The target is the transcriptional regulator MraZ from Halothermothrix orenii.

Target sequence: MFMGEYKHNMDSKGRIIIPAKFRSELGDKFVATRGLDHCLFVYPMHEWSKLEKKLTSLPITSKNARTFVRFFFSGATECEFDKQGRISIPSNLREYAELQKEVVIIGLANRIELWSSKRWGGYLDSAEESYEEIAAAMEDLGI

Starting minibinder sequence: MNEDNLSPEEEEDVQQPAQVDFVIEFGMTPEDLREKAGGKMSYEEALEFMRRMYFAYLRRQARRRQQ

Structure prediction before any mutation:
């Protein structure tokens, strides 16, 4: 289980230290891909396998749904730690998430997310504005 | 998104991306969501919840572009 928020700097070669608490849960090999909202999603291999199975169980026939799935899977890269506990983030993923120096690393139960510090601040600001819409949807369904 | 005069294919293009988005975001299919609700939620209600969550996300993205 992943919890918490950490901040580390990415080096000039696109490497970043992952907190030791998260490294033990990620295991030896894991998957990074393009996340929602221009961040990266990072999954332990067993969580990636579960997600893959659930996505393939959906009736993905629409053009937009196929595009989402292709975008998500085509960005997926197997990663592993170096001897210093760093991961090397490919340039296509760094460009997508605009990772340059300050990276916010957050735990979200079954995955980790990597955010540029700027985008994380902007995400938090906008999340407050959408909260009422989400609450209304939950209320209509009795949740 | 333009939702006026949607063809059946265009309507499907909203519902299916909402399900994909929900699985990516929360790791749950419609069936998973119904199981968490203890059988008190119909399949159509699960789809509607996912649609509402997806539209909330899209509106948040639109507001960020205005900032």
């Amino acid at each position: 289980m992943f919890m918490g928020e950490y901040k580390h700097n990415m080096d000039s070669k696109g490497r970043i230290i992952i907190p030791a608490k998260f490294r033990s849960e990620l295991g030896d090999k894991f998957v990074a891909t393009r996340g929602l909202d221009h961040c990266l999603f990072v999954y332990p291999m067993h969580e990636w396998s579960k997600l893959e199975k659930k996505l393939t169980s959906l009736p993905i026939t629409s053009k937009n749904a196929r595009t989402f799935v292709r975008f998500f899977f085509s960005g997926a890269t197997e990663c592993e730690f170096d001897k210093q506990g760093r991961i090397s983030i490919p340039s296509n993923l760094r460009e997508y998430a605009e990772l340059q120096k300050e990276v916010v690393i957050i735990g979200l139960a079954n995955r980790i997310e990597l955010w540029s510090s700027k985008r994380w601040g902007g995400y938090l600001d906008s999340a407050e504005e959408s909260y009422e819409e989400i609450a209304a949807a939950m209320e209509d369904l009795g949740i | 998104m333009n939702e006026d005069n949607l063809s059946p294919e265009e309507e499907e293009d909203v519902q299916q991306p909402a399900q994909v988005d929900f699985v990516i975001e929360f790791g749950m299919t419609p069936e998973d969501l119904r199981e968490k609700a203890g059988g008190k939620m119909s399949y159509e209600e699960a789809l509607e919840f996912m649609r509402r969550m997806y539209f909330a996300y899209l509106r948040r993205q639109a507001r960020r572009r205005q900032q």

Every structure and binding outcome described here is a computational prediction, not a measurement.

The first mutant, E12S, ranks about level with the starting design, which remains the reference. In the binder's first helix, Glu12 hydrogen-bonds to target Thr61, whereas the shorter serine only grazes target Ser62. Binder Arg52 also loses its salt bridge to target Asp140, while binder Arg60 gains contact with target Tyr123. The bond to Thr61 appears dispensable.

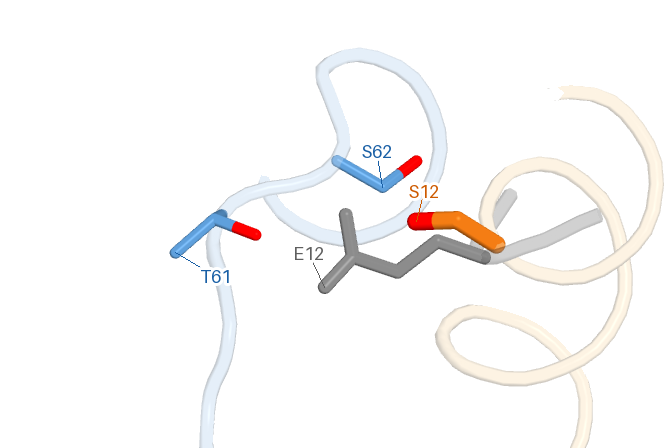
E12S beside target Thr61 and Ser62, with the old side chain in gray, the new one in orange and target residues in blue. Here and below, any dashes link polar atoms that lie close in one sampled model; the text counts only contacts that most of the models share.

With D21Y and D32E together, predicted binding is much stronger, and this mutant becomes the reference. Asp21 in the binder's first helix hardly reaches target Leu36, but tyrosine lies against both Leu36 and Phe68. In the second helix, Glu32 keeps the aspartate's salt bridge to target Lys54 and adds packing against it. Binder Glu25 gains a salt bridge to target Arg111, while binder Gln16 trades its hydrogen bond to the backbone of target Pro59 for packing. Replacing a charge with an aromatic ring beside hydrophobic residues is a plausible source of the gain, although neither substitution is tested alone.

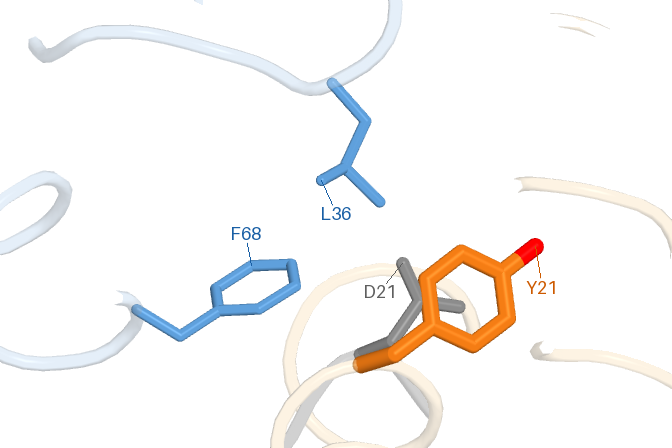
D21Y with target Leu36 and Phe68.

Combining D13E with P17N leaves the ranking about the same. In the binder's first helix, Glu13 rests against target Ser62 and Asn64, which the aspartate only brushes, and hydrogen-bonds to Asn64. Binder Asn17 replaces proline's packing against target Asn64 and Ala65 with a hydrogen bond to the Ala65 backbone. Binder Gln16 regains its bond to target Pro59. The new polar contacts may do little more than repay the cost of displacing water.

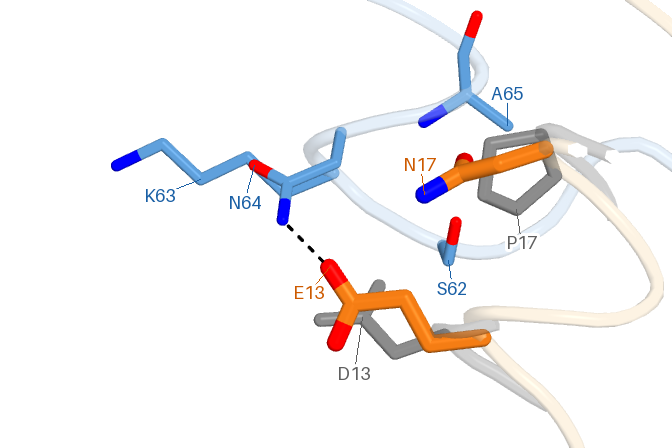
P17N and D13E alongside target Ser62, Lys63, Asn64 and Ala65.

A56I, in the binder's third helix, scores level with the reference. Alanine already touches target Glu133, and isoleucine extends that contact to Ile134, while binder Arg60 loses a hydrogen bond to target Ser130. The added packing and the lost bond may offset each other, or both may matter little.

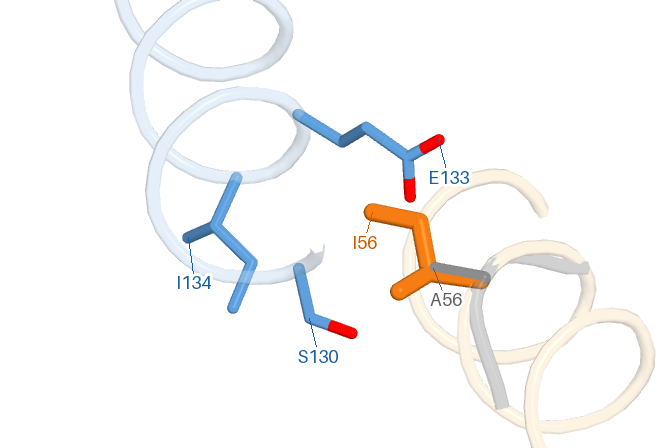
A56I near target Ser130, Glu133 and Ile134.

P17Q ranks better and is carried forward into the reference. Like proline, the glutamine sits against target Asn64 and Ala65, but its neighbours adjust: binder Gln16 recovers its hydrogen bond to the backbone of target Pro59 and packs against Thr61, and binder Val20 meets target Ile60. Glutamine suits a helix better than either proline or asparagine, which could explain why the mutant containing P17N shows no such gain. That mutant also restores the Pro59 and Ile60 contacts, so these alone do not explain the result.

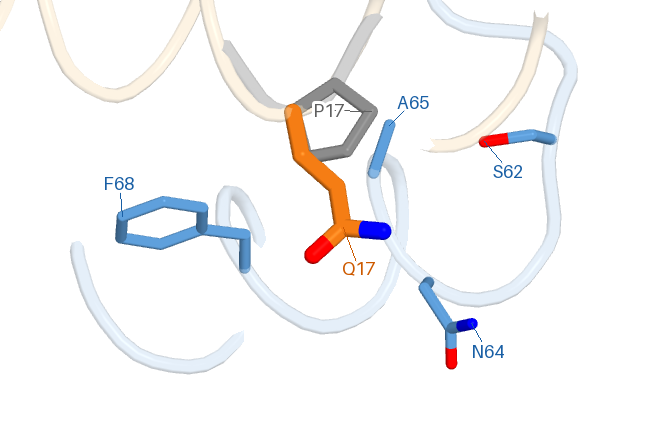
P17Q with target Ser62, Asn64, Ala65 and Phe68.

Predicted binding is essentially unchanged by M41V with E48I. In a binder loop, Met41 touches target Ile143, and valine touches Leu141 instead, exchanging one hydrophobic contact for another. Glu48 in the binder's third helix only skims target Leu141, and isoleucine there finds no lasting partner.

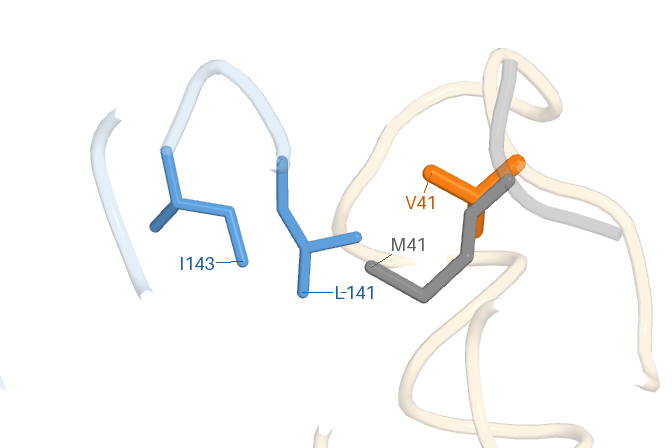
M41V beside target Leu141 and Ile143.

The mutant carrying V20Y and G27W scores below the reference and is dropped. Binder Val20 fits against target Ile60, Phe68 and Val69. Tyrosine keeps these partners, adds Leu55, Leu58 and Ala65, and hydrogen-bonds to the target backbone at Leu58 and Pro59. Tryptophan, replacing the binder's loop residue Gly27, retains the backbone bond to target Lys54 and spreads over Tyr43, Glu47, Leu51, Lys54 and Asn110. However, binder Gln16 loses its bond to target Pro59, binder Tyr21 leaves target Phe68, and binder Ile24 leaves target Leu55. The added bulk seems to unseat the first helix, though either substitution could be responsible.

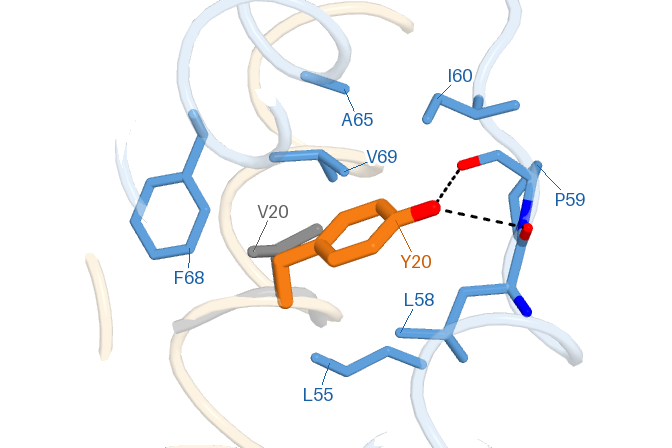
V20Y among target Leu55, Leu58, Pro59, Ile60, Ala65, Phe68 and Val69.

E44A is neither superior nor inferior by the score. This position in the binder's third helix has no steady contact with the target as glutamate or as alanine, so its charge seems to contribute little to the interface.

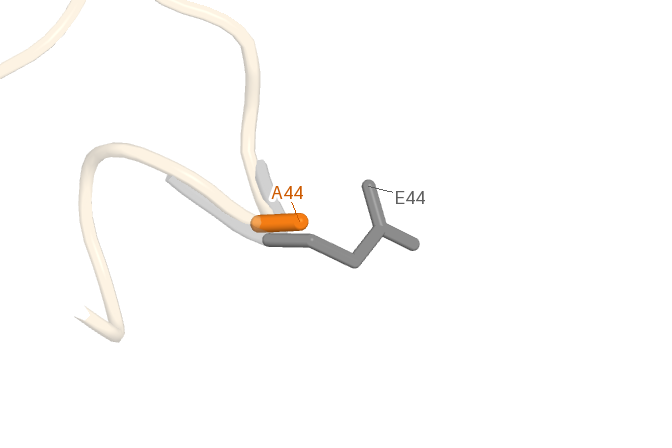
E44A, with no target residue near enough to be drawn.

Pairing E11D with R64E gives a mutant that ranks alongside the reference. Position 11 in the binder's first helix has no persistent partner in either form. In the third helix, Arg64 forms a salt bridge with target Asp37, and glutamate instead puts a like charge near that residue while hydrogen-bonding to target Ser126. Tolerance of this reversal suggests that the bridge is worth little, or that the new contacts compensate for it.

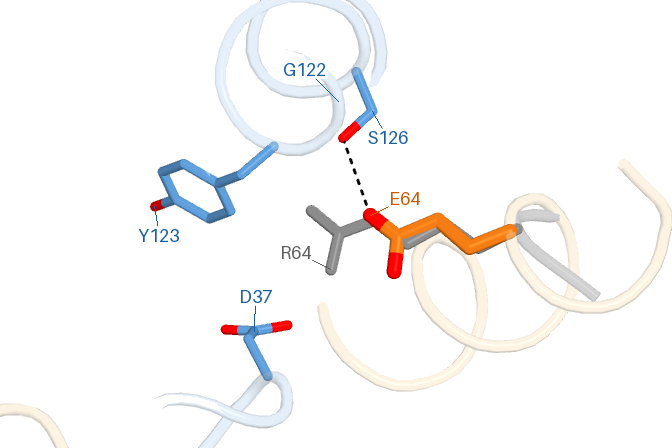
R64E with target Asp37, Gly122, Tyr123 and Ser126.

Y57F makes no appreciable difference to predicted binding. Either ring, projecting from the binder's third helix, lies against target Leu36 and Asp37. The tyrosine hydroxyl therefore appears unnecessary for this contact.

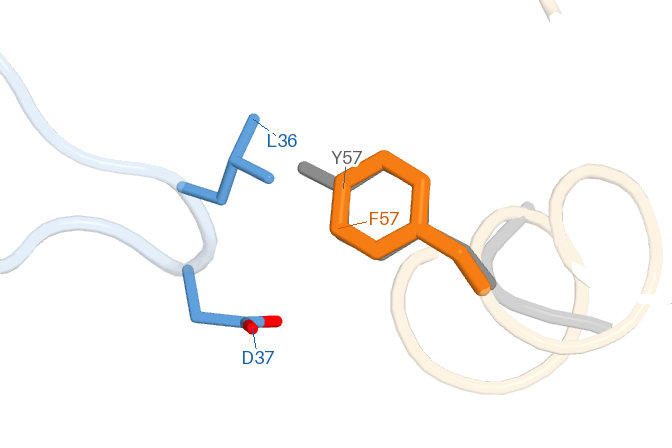
Y57F against target Leu36 and Asp37.

A56I, now made in the reference that includes P17Q, again scores about the same. Isoleucine reaches target Ser130 and Ile134 in addition to alanine's partner Glu133. Nearby, binder Arg60 gains contact with target Ser126, and binder Gln61 hydrogen-bonds to target Asp37. Covering more of this target helix brings no evident benefit in either background.

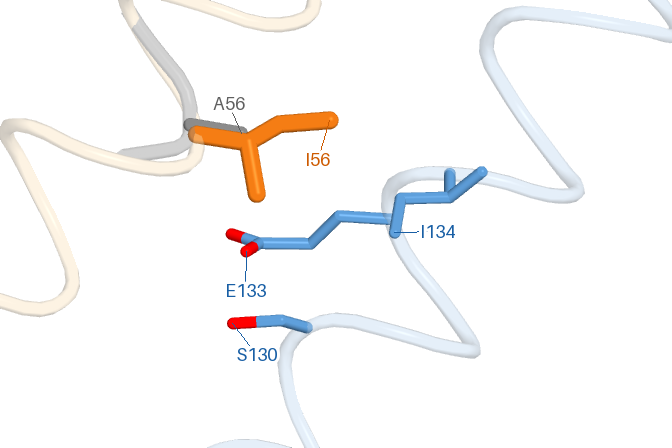
A56I with target Ser130, Glu133 and Ile134.

M41I together with R64L ranks on a par with the reference. Isoleucine in the binder loop gives up methionine's contact with target Ile143. Binder Leu64 cannot form arginine's salt bridge to target Asp37 and only brushes Gly122 and Ser126, although binder Gln61 picks up a hydrogen bond to Asp37. Neither lost contact seems essential.

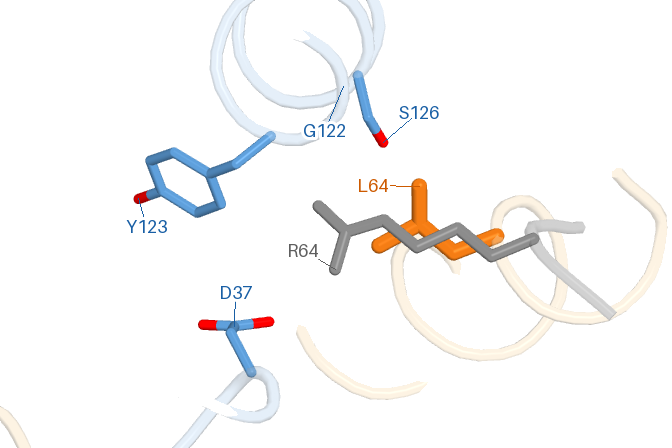
R64L near target Asp37, Gly122, Tyr123 and Ser126.

When R64L is paired with Q15K, predicted binding again holds steady. Position 15 in the binder's first helix makes no stable target contact as glutamine or lysine. Binder Leu64 once more forfeits the bridge to target Asp37 and scarcely meets Gly122, supporting the view that this end of the binder does not need a positive charge there.

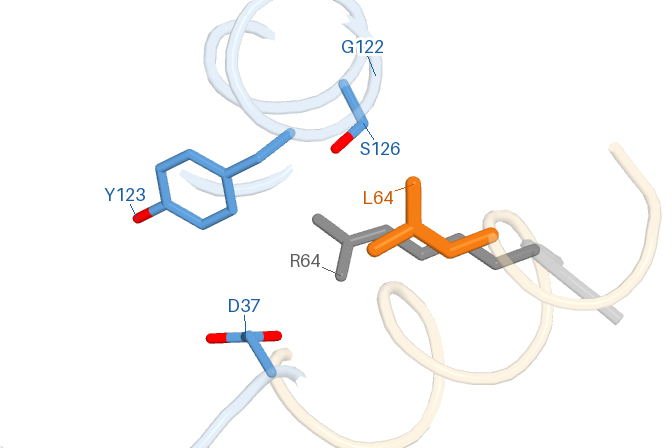
R64L shown with target Asp37, Gly122, Tyr123 and Ser126.

V23F is inferior by the score and is not kept. Val23, in the binder's first helix, nestles against target Lys54, Leu55 and Leu58, and phenylalanine reaches Leu51 as well. In exchange, binder Gln19 shifts from target Leu58 to Pro59, binder Val20 loses target Ile60, and binder Gln16 touches Pro59 without its backbone hydrogen bond. The ring is probably too large for a site that valine already fills, so it displaces its neighbours despite having suitable hydrophobic chemistry.

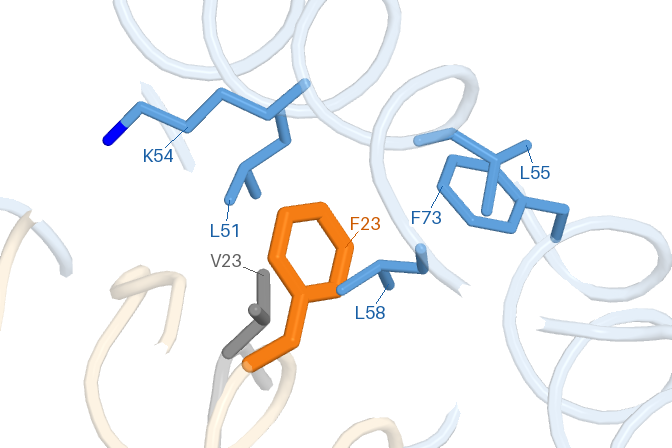
V23F among target Leu51, Lys54, Leu55, Leu58 and Phe73.

With A56Y, the design ranks much as before. Where the binder's alanine touches only target Glu133, tyrosine packs against Glu133 and Ile134 and hydrogen-bonds to the Glu133 backbone. As with isoleucine, there seems to be room for a larger side chain but little reward for supplying one.

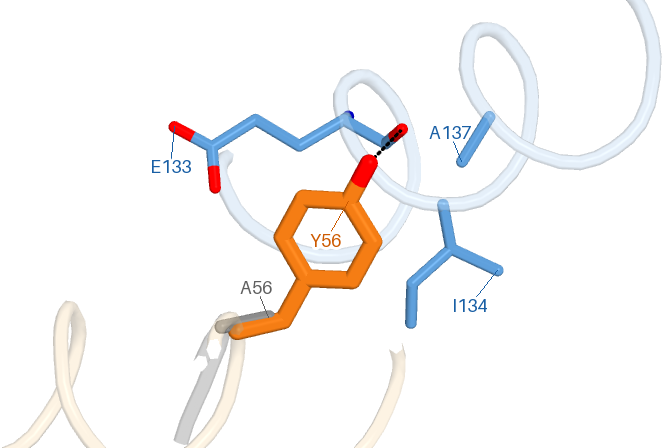
A56Y beside target Glu133, Ile134 and Ala137.

Y21W with R63K scores even with the reference. Binder Trp21 covers the same target residues as tyrosine, Leu36 and Phe68, suggesting that either aromatic ring can serve. In the binder's third helix, Lys63 keeps arginine's salt bridge to target Glu129 but not the one to Glu133. Binder Tyr57 also loses contact with target Leu36, without an apparent net cost.

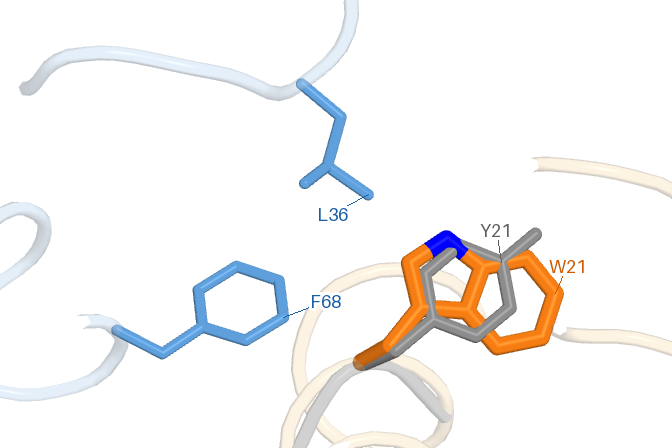
Y21W against target Leu36 and Phe68.

For E45D combined with F49L, predicted binding is about the same. Both lie in the binder's third helix, where either acid at position 45 only grazes target Leu141. Binder Phe49 contacts target Met138 and Leu141, while the smaller leucine retains only Leu141, so the reach to Met138 appears optional.

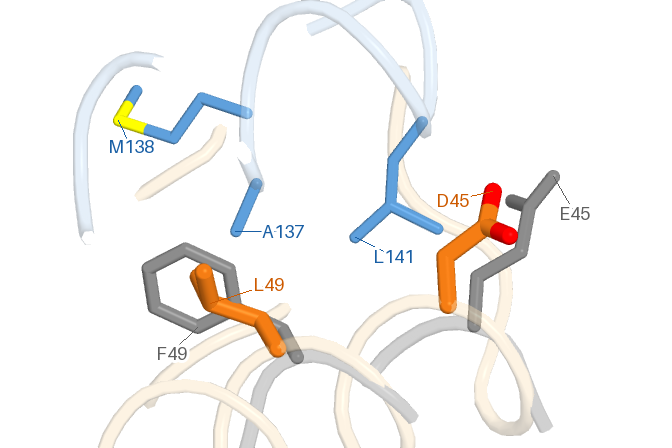
F49L and E45D with target Ala137, Met138 and Leu141.

The best design overall carries P17Q, D21Y and D32E. It ranks far better than the starting design, and its interface is predicted with confidence.

Final sequence: MNEDNLSPEEEEDVQQQAQVYFVIEFGMTPEELREKAGGKMSYEEALEFMRRMYFAYLRRQARRRQQ

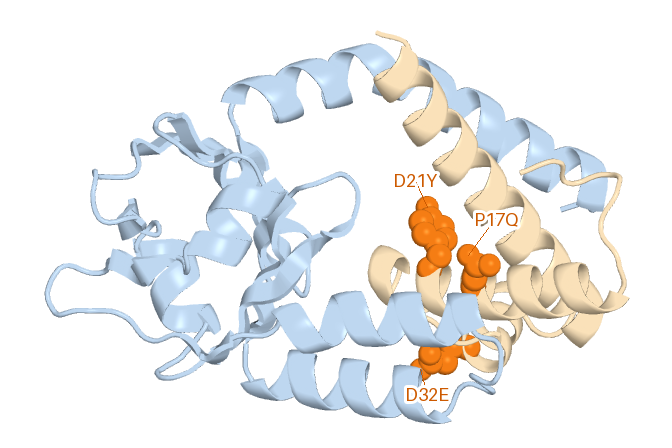
The whole final complex, with the target in pale blue, the binder in pale orange and the side chains that differ from the start as orange spheres.

The predictions favor a binder whose first helix fits closely against the target's hydrophobic surface around Leu36, Leu55, Leu58, Ile60 and Phe68. On the binder, this means compact hydrophobic side chains at positions 20 and 23, an aromatic ring at 21, and a helix-friendly glutamine at 17. An acid at binder position 32 pairs with target Lys54, although the benefit of glutamate there is not separated from that of Tyr21. Binder Ile24 adds hydrophobic packing, Gln16 hydrogen-bonds to the target loop from Pro59 to Ser62, and Glu25 pairs with target Arg111. These residues are never varied, so their importance is inferred from contacts alone.

The binder's third helix is more permissive, accepting changes of size or chemistry at positions 49, 56, 57, 63 and 64 with little predicted effect. What the predictions disfavor is extra bulk in and beside the first helix's closely fitted face, as with Phe23 or with Tyr20 and Trp27 together, where new contacts come at the expense of those the neighbouring residues already make.